# Reading a Nanobody Interface on a Chagasin-Like Inhibitor

Imagine a patch of protein surface where greasy side chains and acidic ones share the same strands. A binder must cover the grease without leaving the acids unanswered, since a buried charge with no partner is costly. That is the problem posed here by the proteinase inhibitor I42 chagasin domain-containing protein from Clostridium felsineum. Chagasin-family proteins are known as inhibitors of cysteine proteases. The structures and binding outcomes below were all computed, not measured in a laboratory.

Target sequence: MNSKDYGILLITTGINKIKLGEEVWIILDGNPSTGYNWKLDFEDSGIYRVQESFFLPSRTESVGTKGKAIWILKATDKGETVVSLNYARSFDKKPIKNVAYSIVVE

The binder was a nanobody, numbered sequentially along its chain.

Starting binder sequence: QVQLQESGGGLVQPGGSLRLSCAASGFTFSDYVMRWYRQAPGEEREFVAFINQNGDSTNYADSVKGRFTISRDNGKNTLYLQMNSLKPEDTAVYFCVAIDSSVIQSWGQGTQVTVSS

On the target, W25, F54 and L56 supplied much of the greasy surface, and E23 and E52 supplied the negative charge. In the starting model, the binder's R35 (CDR1) formed salt bridges with both acids. Its F50 (CDR2) packed against E52 and F54, while I99 and V103 (CDR3) covered W25. The side chains of Q53 and N59 (CDR2) hydrogen-bonded to the target's backbone at F55 and Q51. Each candidate below altered the parent, meaning the best design so far.

## 1. F50I/S102N/Q105F

Summary for F50I/S102N/Q105F: a large predicted setback, so the parent stayed unchanged. In the parent, F50 touched E52 and F54, S102 (CDR3) lay near Y6 with little contact, and Q105 (CDR3) packed on W25 and hydrogen-bonded to D5 through both backbone and side chain. The model did not settle on a reliable pose for the candidate, so its new contacts cannot be read. Phenylalanine cannot replace the side-chain hydrogen bond of Q105, which may have contributed, but the three substitutions were not separated.

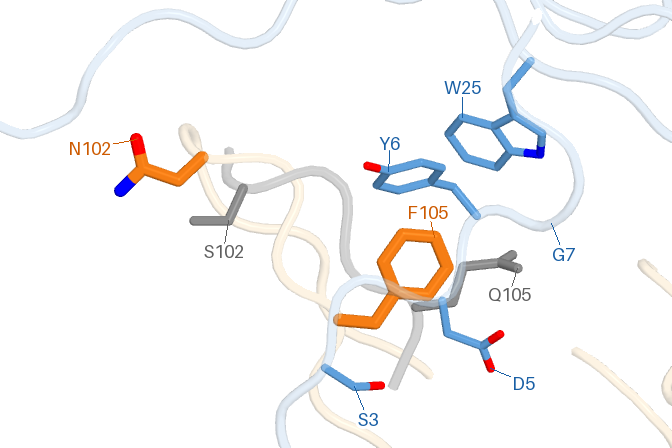
Close-up of Q105F and S102N near target residues D5, Y6 and W25, with the old side chains in gray, the new ones in orange and the target in blue. In every panel, a dashed line is a polar contact in that particular model; the description keeps to bonds found in a majority of the models.

## 2. D100G

D100G in the binder, compared with the parent, produced tighter predicted binding, and it was carried forward. D100 sat in CDR3, making only slight contact with L56 and R59. G100 kept a slight contact with L56. Nearby, V103 gained packing on K68, while Y32 lost its hydrogen bond to R59, I104 its packing on K4 and Q105 its side-chain hydrogen bond to D5. The contact tally therefore does not explain the gain. One inference is that removing a charged side chain beside greasy L56 helped.

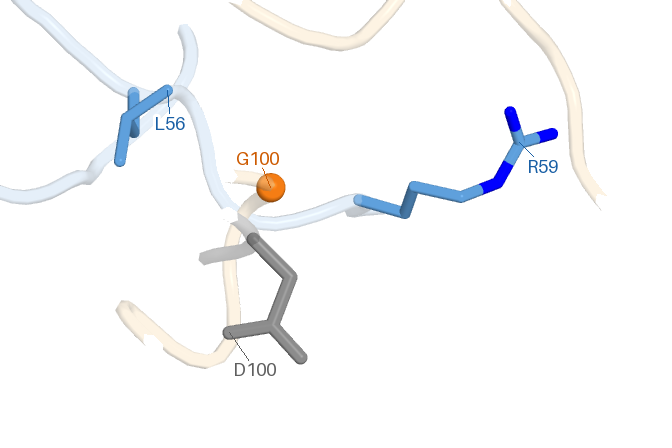
Close-up of D100G beside target residues L56 and R59.

## 3. F50R

Introducing F50R was predicted to lower binding to the target greatly, and the parent was kept. F50, in CDR2, had packed on E52 and F54. An arginine might seem a natural partner for E52, but R35 already filled that role. A second positive charge close by may have been unwelcome. With no dependable pose for R50, this remains a guess.

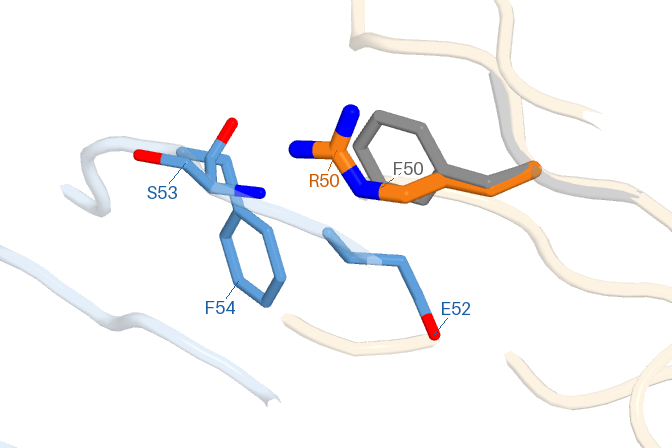
Close-up of F50R laid onto the parent's pose, near target residues E52, S53 and F54.

## 4. F50P/S101R/I104L

Per the model, F50P/S101R/I104L probably impaired recognition of the target, and severely; the parent stood. F50 packed on E52 and F54, whereas two CDR3 residues did less: S101 made slight contact with L56 and P57, and I104 with D5. No trustworthy pose emerged. Proline restricts the backbone and offers no aromatic ring, a plausible source of trouble at position 50, but the blame cannot be divided among the three substitutions.

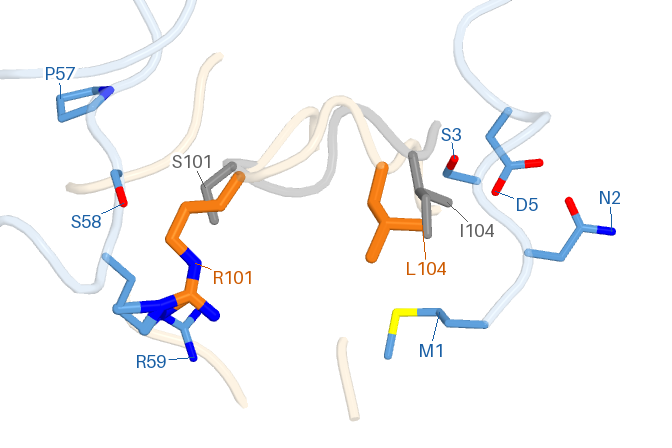
Close-up of S101R and I104L near target residues D5, P57, S58 and R59.

## 5. G100V

Summary for G100V: a large setback by prediction, leaving the parent in place. G100 sat in CDR3 with only a light touch on L56. Valine is greasy, so it might have been expected to enjoy that neighbor. The model instead lost its confident placement of the binder. The likely inference is that this position tolerated added bulk, or the reduced backbone freedom that comes with it, poorly.

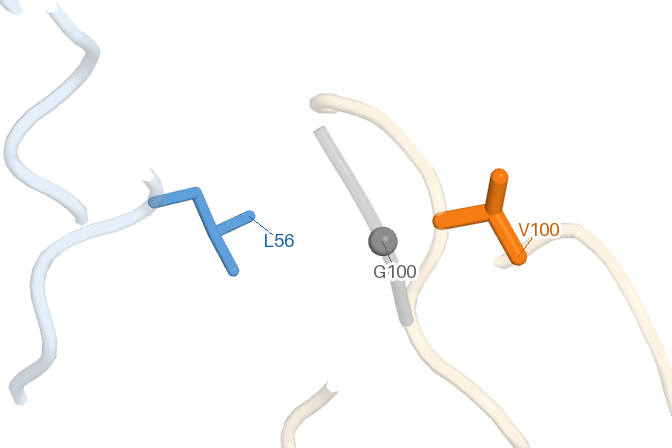
Close-up of G100V laid onto the parent's pose, beside target residue L56.

## 6. I104K

I104K in the binder, compared with the parent, produced tighter predicted binding and became part of the new parent. I104, near the end of CDR3, had made only slight contact with D5. K104 packed on D5 and Y6, and the side chain of W107 gained a hydrogen bond to the backbone of K4. Lysine is positive and D5 negative, so attraction between them probably helped, although the model showed packing there and not a defined salt bridge.

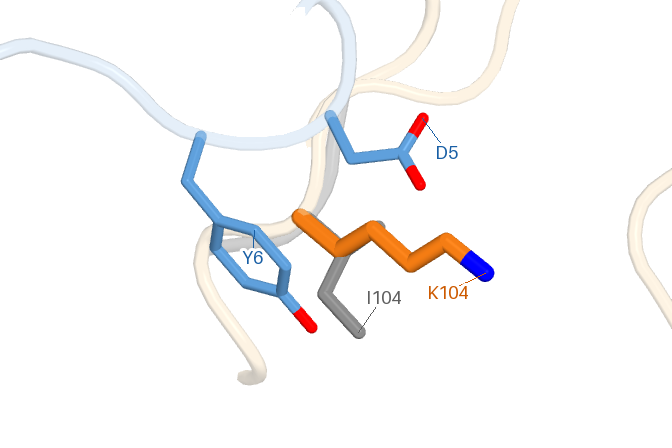
Close-up of I104K near target residues D5 and Y6.

## 7. R35L

Introducing R35L was predicted to lower binding to the target by a large margin, so the parent was retained. R35, in CDR1, had formed salt bridges with E23 and E52 and also packed on E52. Leucine carries no charge and cannot answer either acid. That loss is the likeliest reason for the result, though the candidate's own pose was too uncertain to show what replaced it.

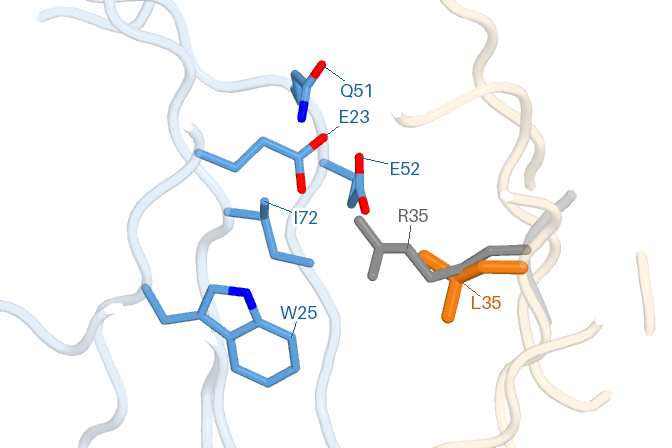
Close-up of R35L near target residues E23, W25, Q51, E52 and I72.

## 8. G100N

Per the model, G100N probably impaired recognition of the target, again by a large margin, and the parent remained. N100 touched L56 as lightly as G100 had. The visible losses lay elsewhere: Q105 no longer packed on D5, and W107 lost its hydrogen bond to the backbone of K4. These changes seem modest for so large a drop. As with valine, a side chain at position 100 may have disturbed the loop.

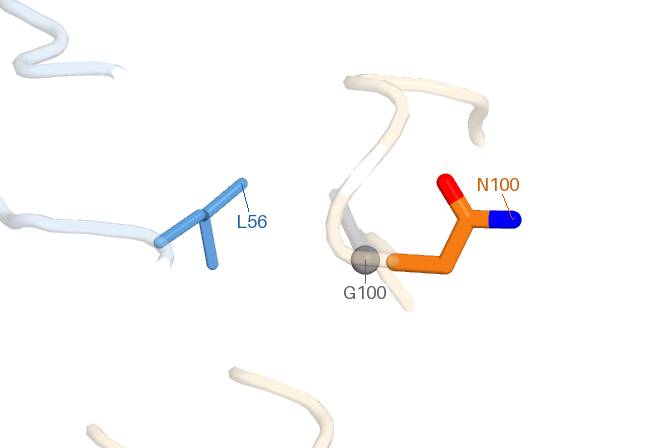
Close-up of G100N beside target residue L56.

## 9. R35K/F50N/N59Q

Summary for R35K/F50N/N59Q: a predicted improvement, with all three substitutions carried forward. K35 kept the salt bridge with E52, gave up the one with E23, and packed on E52 and F54. N50 exchanged its predecessor's packing for a hydrogen bond to E52. Q59 packed on E52 and hydrogen-bonded to both the backbone and side chain of S53, replacing N59's bond to the backbone of Q51.

Around them, Y37 gained a hydrogen bond to E52, and V33 and I99 gained packing on L56. In exchange, D31 lost its salt bridge with R59, and V103 its packing on I27 and I70. The inference is that E52 was better served by polar partners, but this candidate alone could not say which substitution mattered.

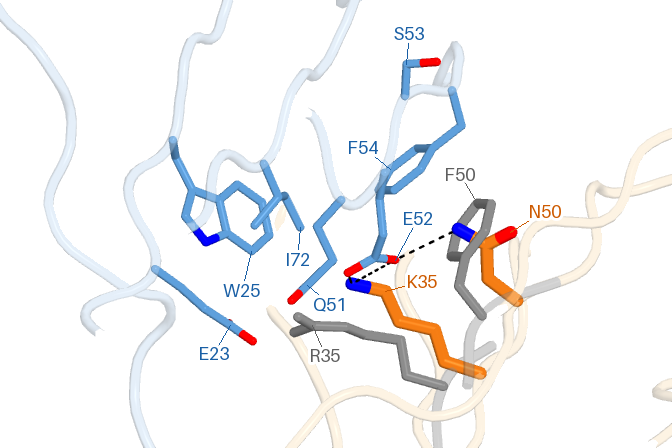
Close-up of R35K and F50N near target residues E23, E52, S53 and F54.

## 10. I99H

I99H in the binder, compared with the parent, produced looser predicted binding, and the parent was kept. I99, in CDR3, packed on W25, F54 and L56. H99 packed on the same three residues, so the contacts do not separate the two. Histidine is more polar than isoleucine, and polarity probably suited this greasy cluster less well.

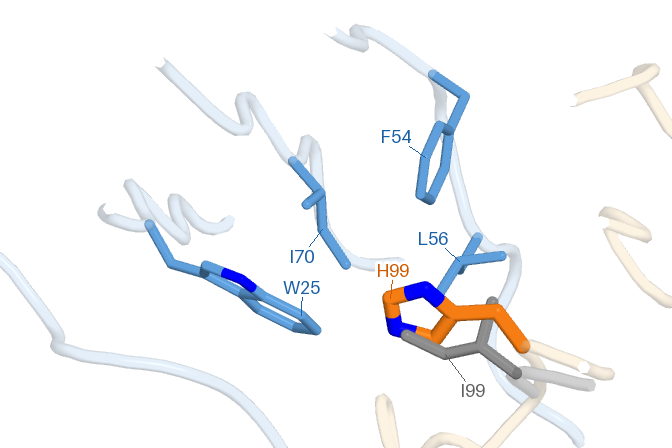
Close-up of I99H among target residues W25, F54, L56 and I70.

## 11. V33F/G100V/Q105W

Introducing V33F/G100V/Q105W was predicted to lower binding to the target greatly, so nothing was carried forward. In the parent, V33 (CDR1) packed on F54 and L56, G100 lightly touched L56, and Q105 packed on W25. All three replacements were bulkier, and crowding is a reasonable suspicion. G100V had already been severely damaging alone in an earlier parent, so this result says little about the other two. The pose was not reliable.

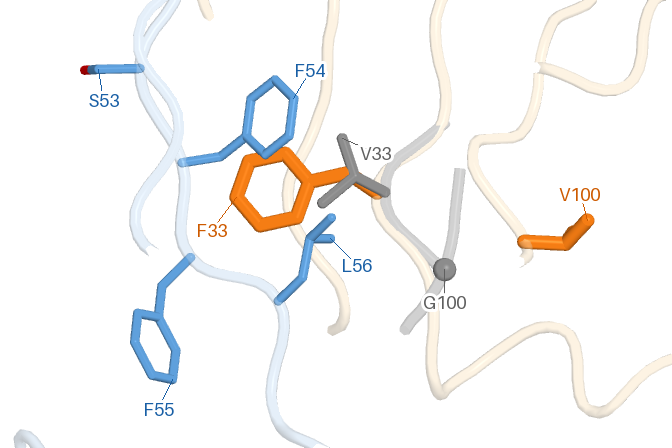
Close-up of V33F and G100V laid onto the parent's pose, near target residues F54 and L56.

## 12. Q59S

Per the model, Q59S probably impaired recognition of the target, and the parent stayed. Q59, in CDR2, packed on E52 and hydrogen-bonded to the backbone and side chain of S53. S59 kept only slight contact with Q51 and E52, although N50 gained packing on E52. Serine is polar but shorter, and probably could not reach S53. Made alone, this substitution supports a real contribution from Q59.

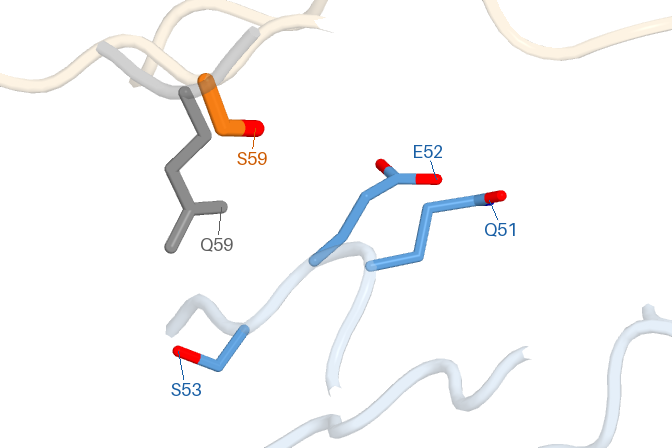
Close-up of Q59S near target residues Q51, E52 and S53.

## 13. N50F

Summary for N50F: a predicted setback, so N50 was retained. This candidate restored the original CDR2 residue within the newer parent. F50 regained packing on E52 and F54 but lost the hydrogen bond to E52. K35 lost its packing on those same two residues, and V33 its packing on L56. D62 regained a salt bridge with R49 and V103 packing on I70, without making up the difference. A polar residue beside acidic E52 probably suited this parent better.

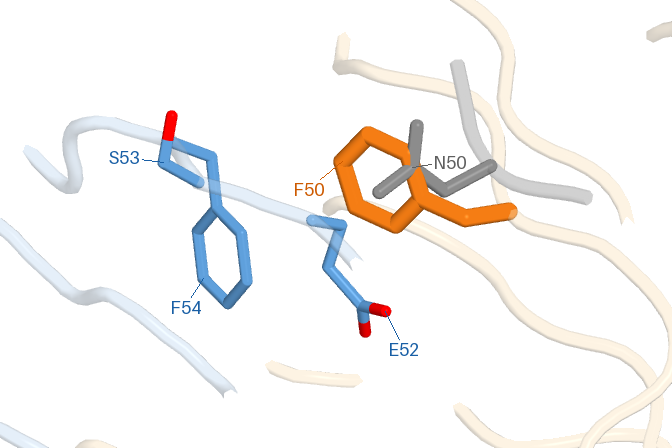
Close-up of N50F near target residues E52, S53 and F54.

## 14. I99V/G100D/Q105P

I99V/G100D/Q105P in the binder, compared with the parent, produced much looser predicted binding, and the parent stood. V99 packed only on L56, losing W25 and F54. D100 touched L56 lightly, as G100 had. P105 packed on D5 instead of W25, and V103 gained packing on Y6. Valine's smaller size probably cost some greasy contact, but the three effects cannot be pulled apart.

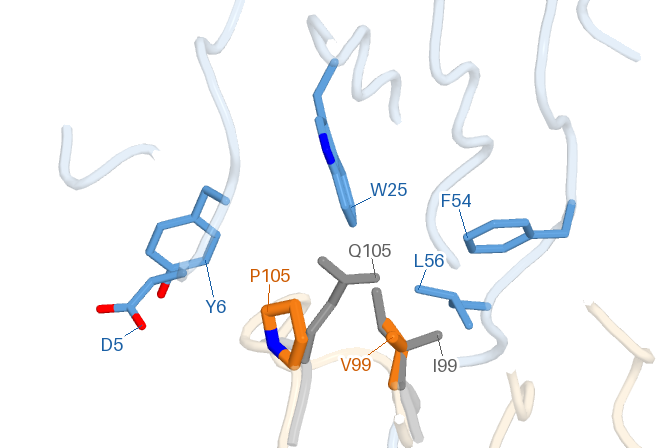
Close-up of I99V and Q105P near target residues D5, W25, F54 and L56.

## 15. N50Y/G100L/S101R

Introducing N50Y/G100L/S101R was predicted to lower binding to the target greatly, leaving the parent as it was. N50 had hydrogen-bonded to E52, G100 had lightly touched L56, and S101 had packed on S58. Each replacement was much larger, so crowding may have played a part. No dependable pose was available to test that idea or to assign the loss to one position.

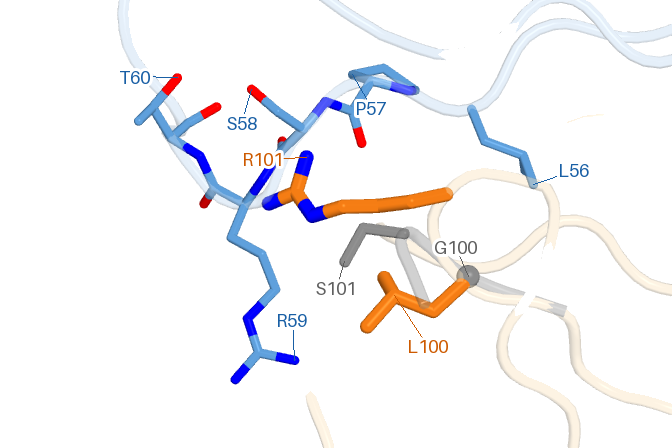
Close-up of S101R and G100L laid onto the parent's pose, near target residues L56, S58 and R59.

## 16. K35R/I99Q/V103L

Per the model, K35R/I99Q/V103L probably impaired recognition of the target severely, and the parent was kept. K35 had packed on E52 and F54 and held a salt bridge with E52, I99 had covered W25, F54 and L56, and V103 had packed on L56 and K68. Arginine preserved the positive charge, so I99Q, which put a polar side chain against greasy residues, is one suspect. The combination, with its uncertain pose, cannot confirm it.

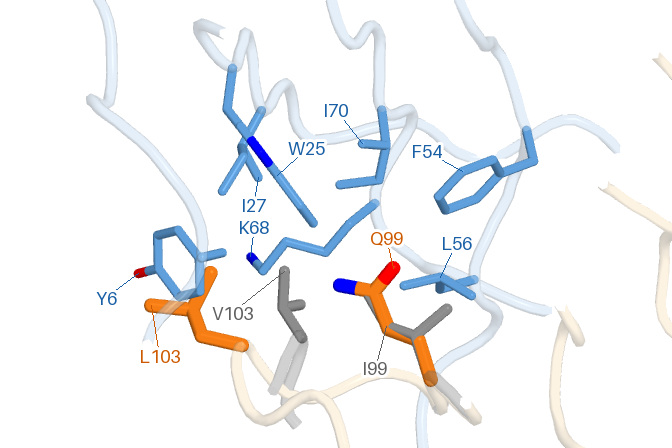
Close-up of V103L and I99Q laid onto the parent's pose, near target residues W25, F54, L56 and K68.

## 17. V103T/Q105A/S106N

Summary for V103T/Q105A/S106N: a large predicted setback, with no change to the parent. V103 had packed on L56 and K68, and Q105 on W25, while S106 had no lasting contact with the target. Threonine is more polar than valine, and alanine is much smaller than glutamine, so both CDR3 contacts were probably weakened. Without a reliable pose, the shares are unknown.

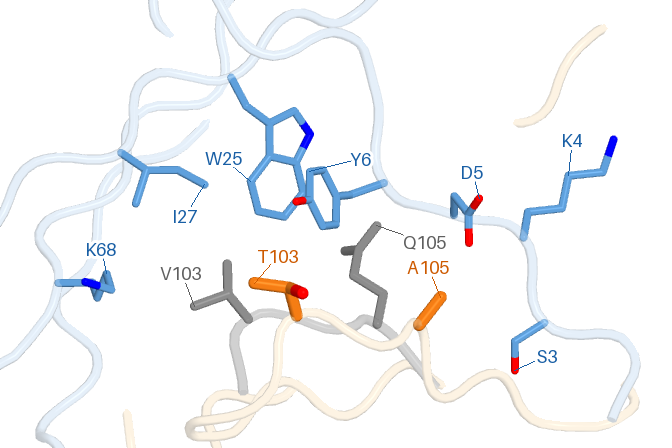
Close-up of V103T and Q105A laid onto the parent's pose, near target residues D5, W25 and K68.

## 18. Q59L

Q59L in the binder, compared with the parent, produced looser predicted binding, and Q59 stayed. L59 still packed on E52 but lost both hydrogen bonds to S53. Leucine has similar bulk to glutamine but cannot form those bonds, which probably explains the drop. Together with Q59S, this suggests that position 59 needed both reach and polarity.

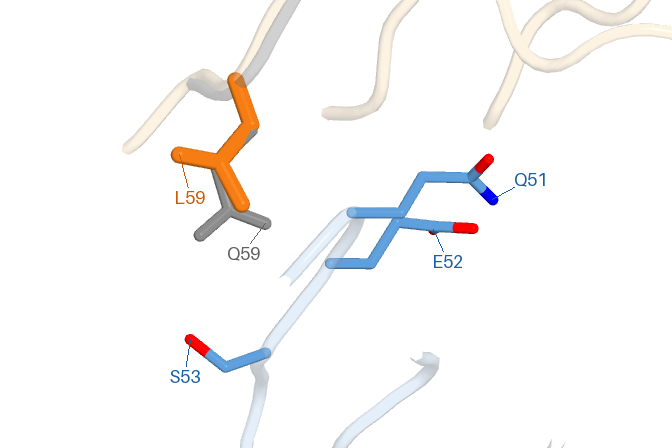
Close-up of Q59L near target residues Q51, E52 and S53.

## The final design

The best design was therefore the parent formed at R35K/F50N/N59Q, which also carried D100G and I104K. It was predicted to bind far better than the starting design, through a confidently modelled interface.

Final binder sequence: QVQLQESGGGLVQPGGSLRLSCAASGFTFSDYVMKWYRQAPGEEREFVANINQNGDSTQYADSVKGRFTISRDNGKNTLYLQMNSLKPEDTAVYFCVAIGSSVKQSWGQGTQVTVSS

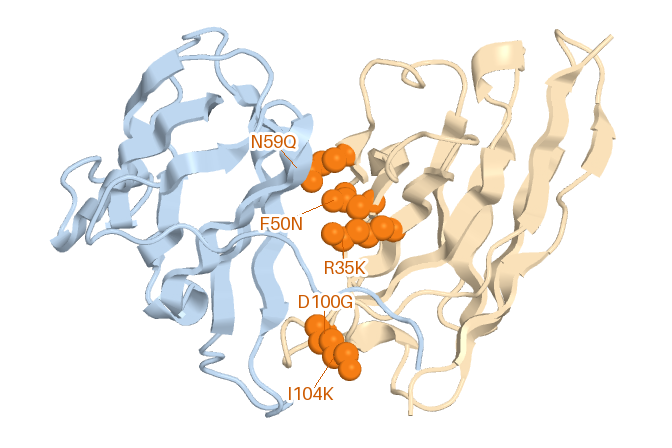
The whole final complex, with the target in pale blue, the binder in pale orange and the side chains that differ from the start as orange spheres.

## What this target wants from a binder

The predictions favored a binder that met the acids with polar or positive groups and the greasy strip with compact, greasy ones. At position 35, a positive side chain facing E52 was favored. Leucine there was severely damaging, while the choice between lysine and arginine was never tested alone. At position 50, asparagine was favored over phenylalanine in the later parent, and arginine did badly in an earlier one. At position 59, glutamine was favored over both shorter serine and nonpolar leucine, consistent with a role for its hydrogen bonds to S53.

In CDR3, isoleucine at 99 was favored against W25, F54 and L56. Histidine weakened the prediction, and valine and glutamine appeared only in failed combinations. Glycine was favored at 100, where aspartate, valine and asparagine each fared worse in single comparisons. Lysine at 104 was favored over isoleucine near D5, on the strength of one comparison.

Other positions call for more caution. V33, S101, V103 and Q105 all touched the target in the final model, and every combination that altered them was predicted to be much worse, but none was changed alone. Keeping them is the prudent reading. Overall, the predictions advise against leaving E52 without a polar or charged partner, putting polar groups against the W25, F54 and L56 cluster, or adding a side chain at position 100.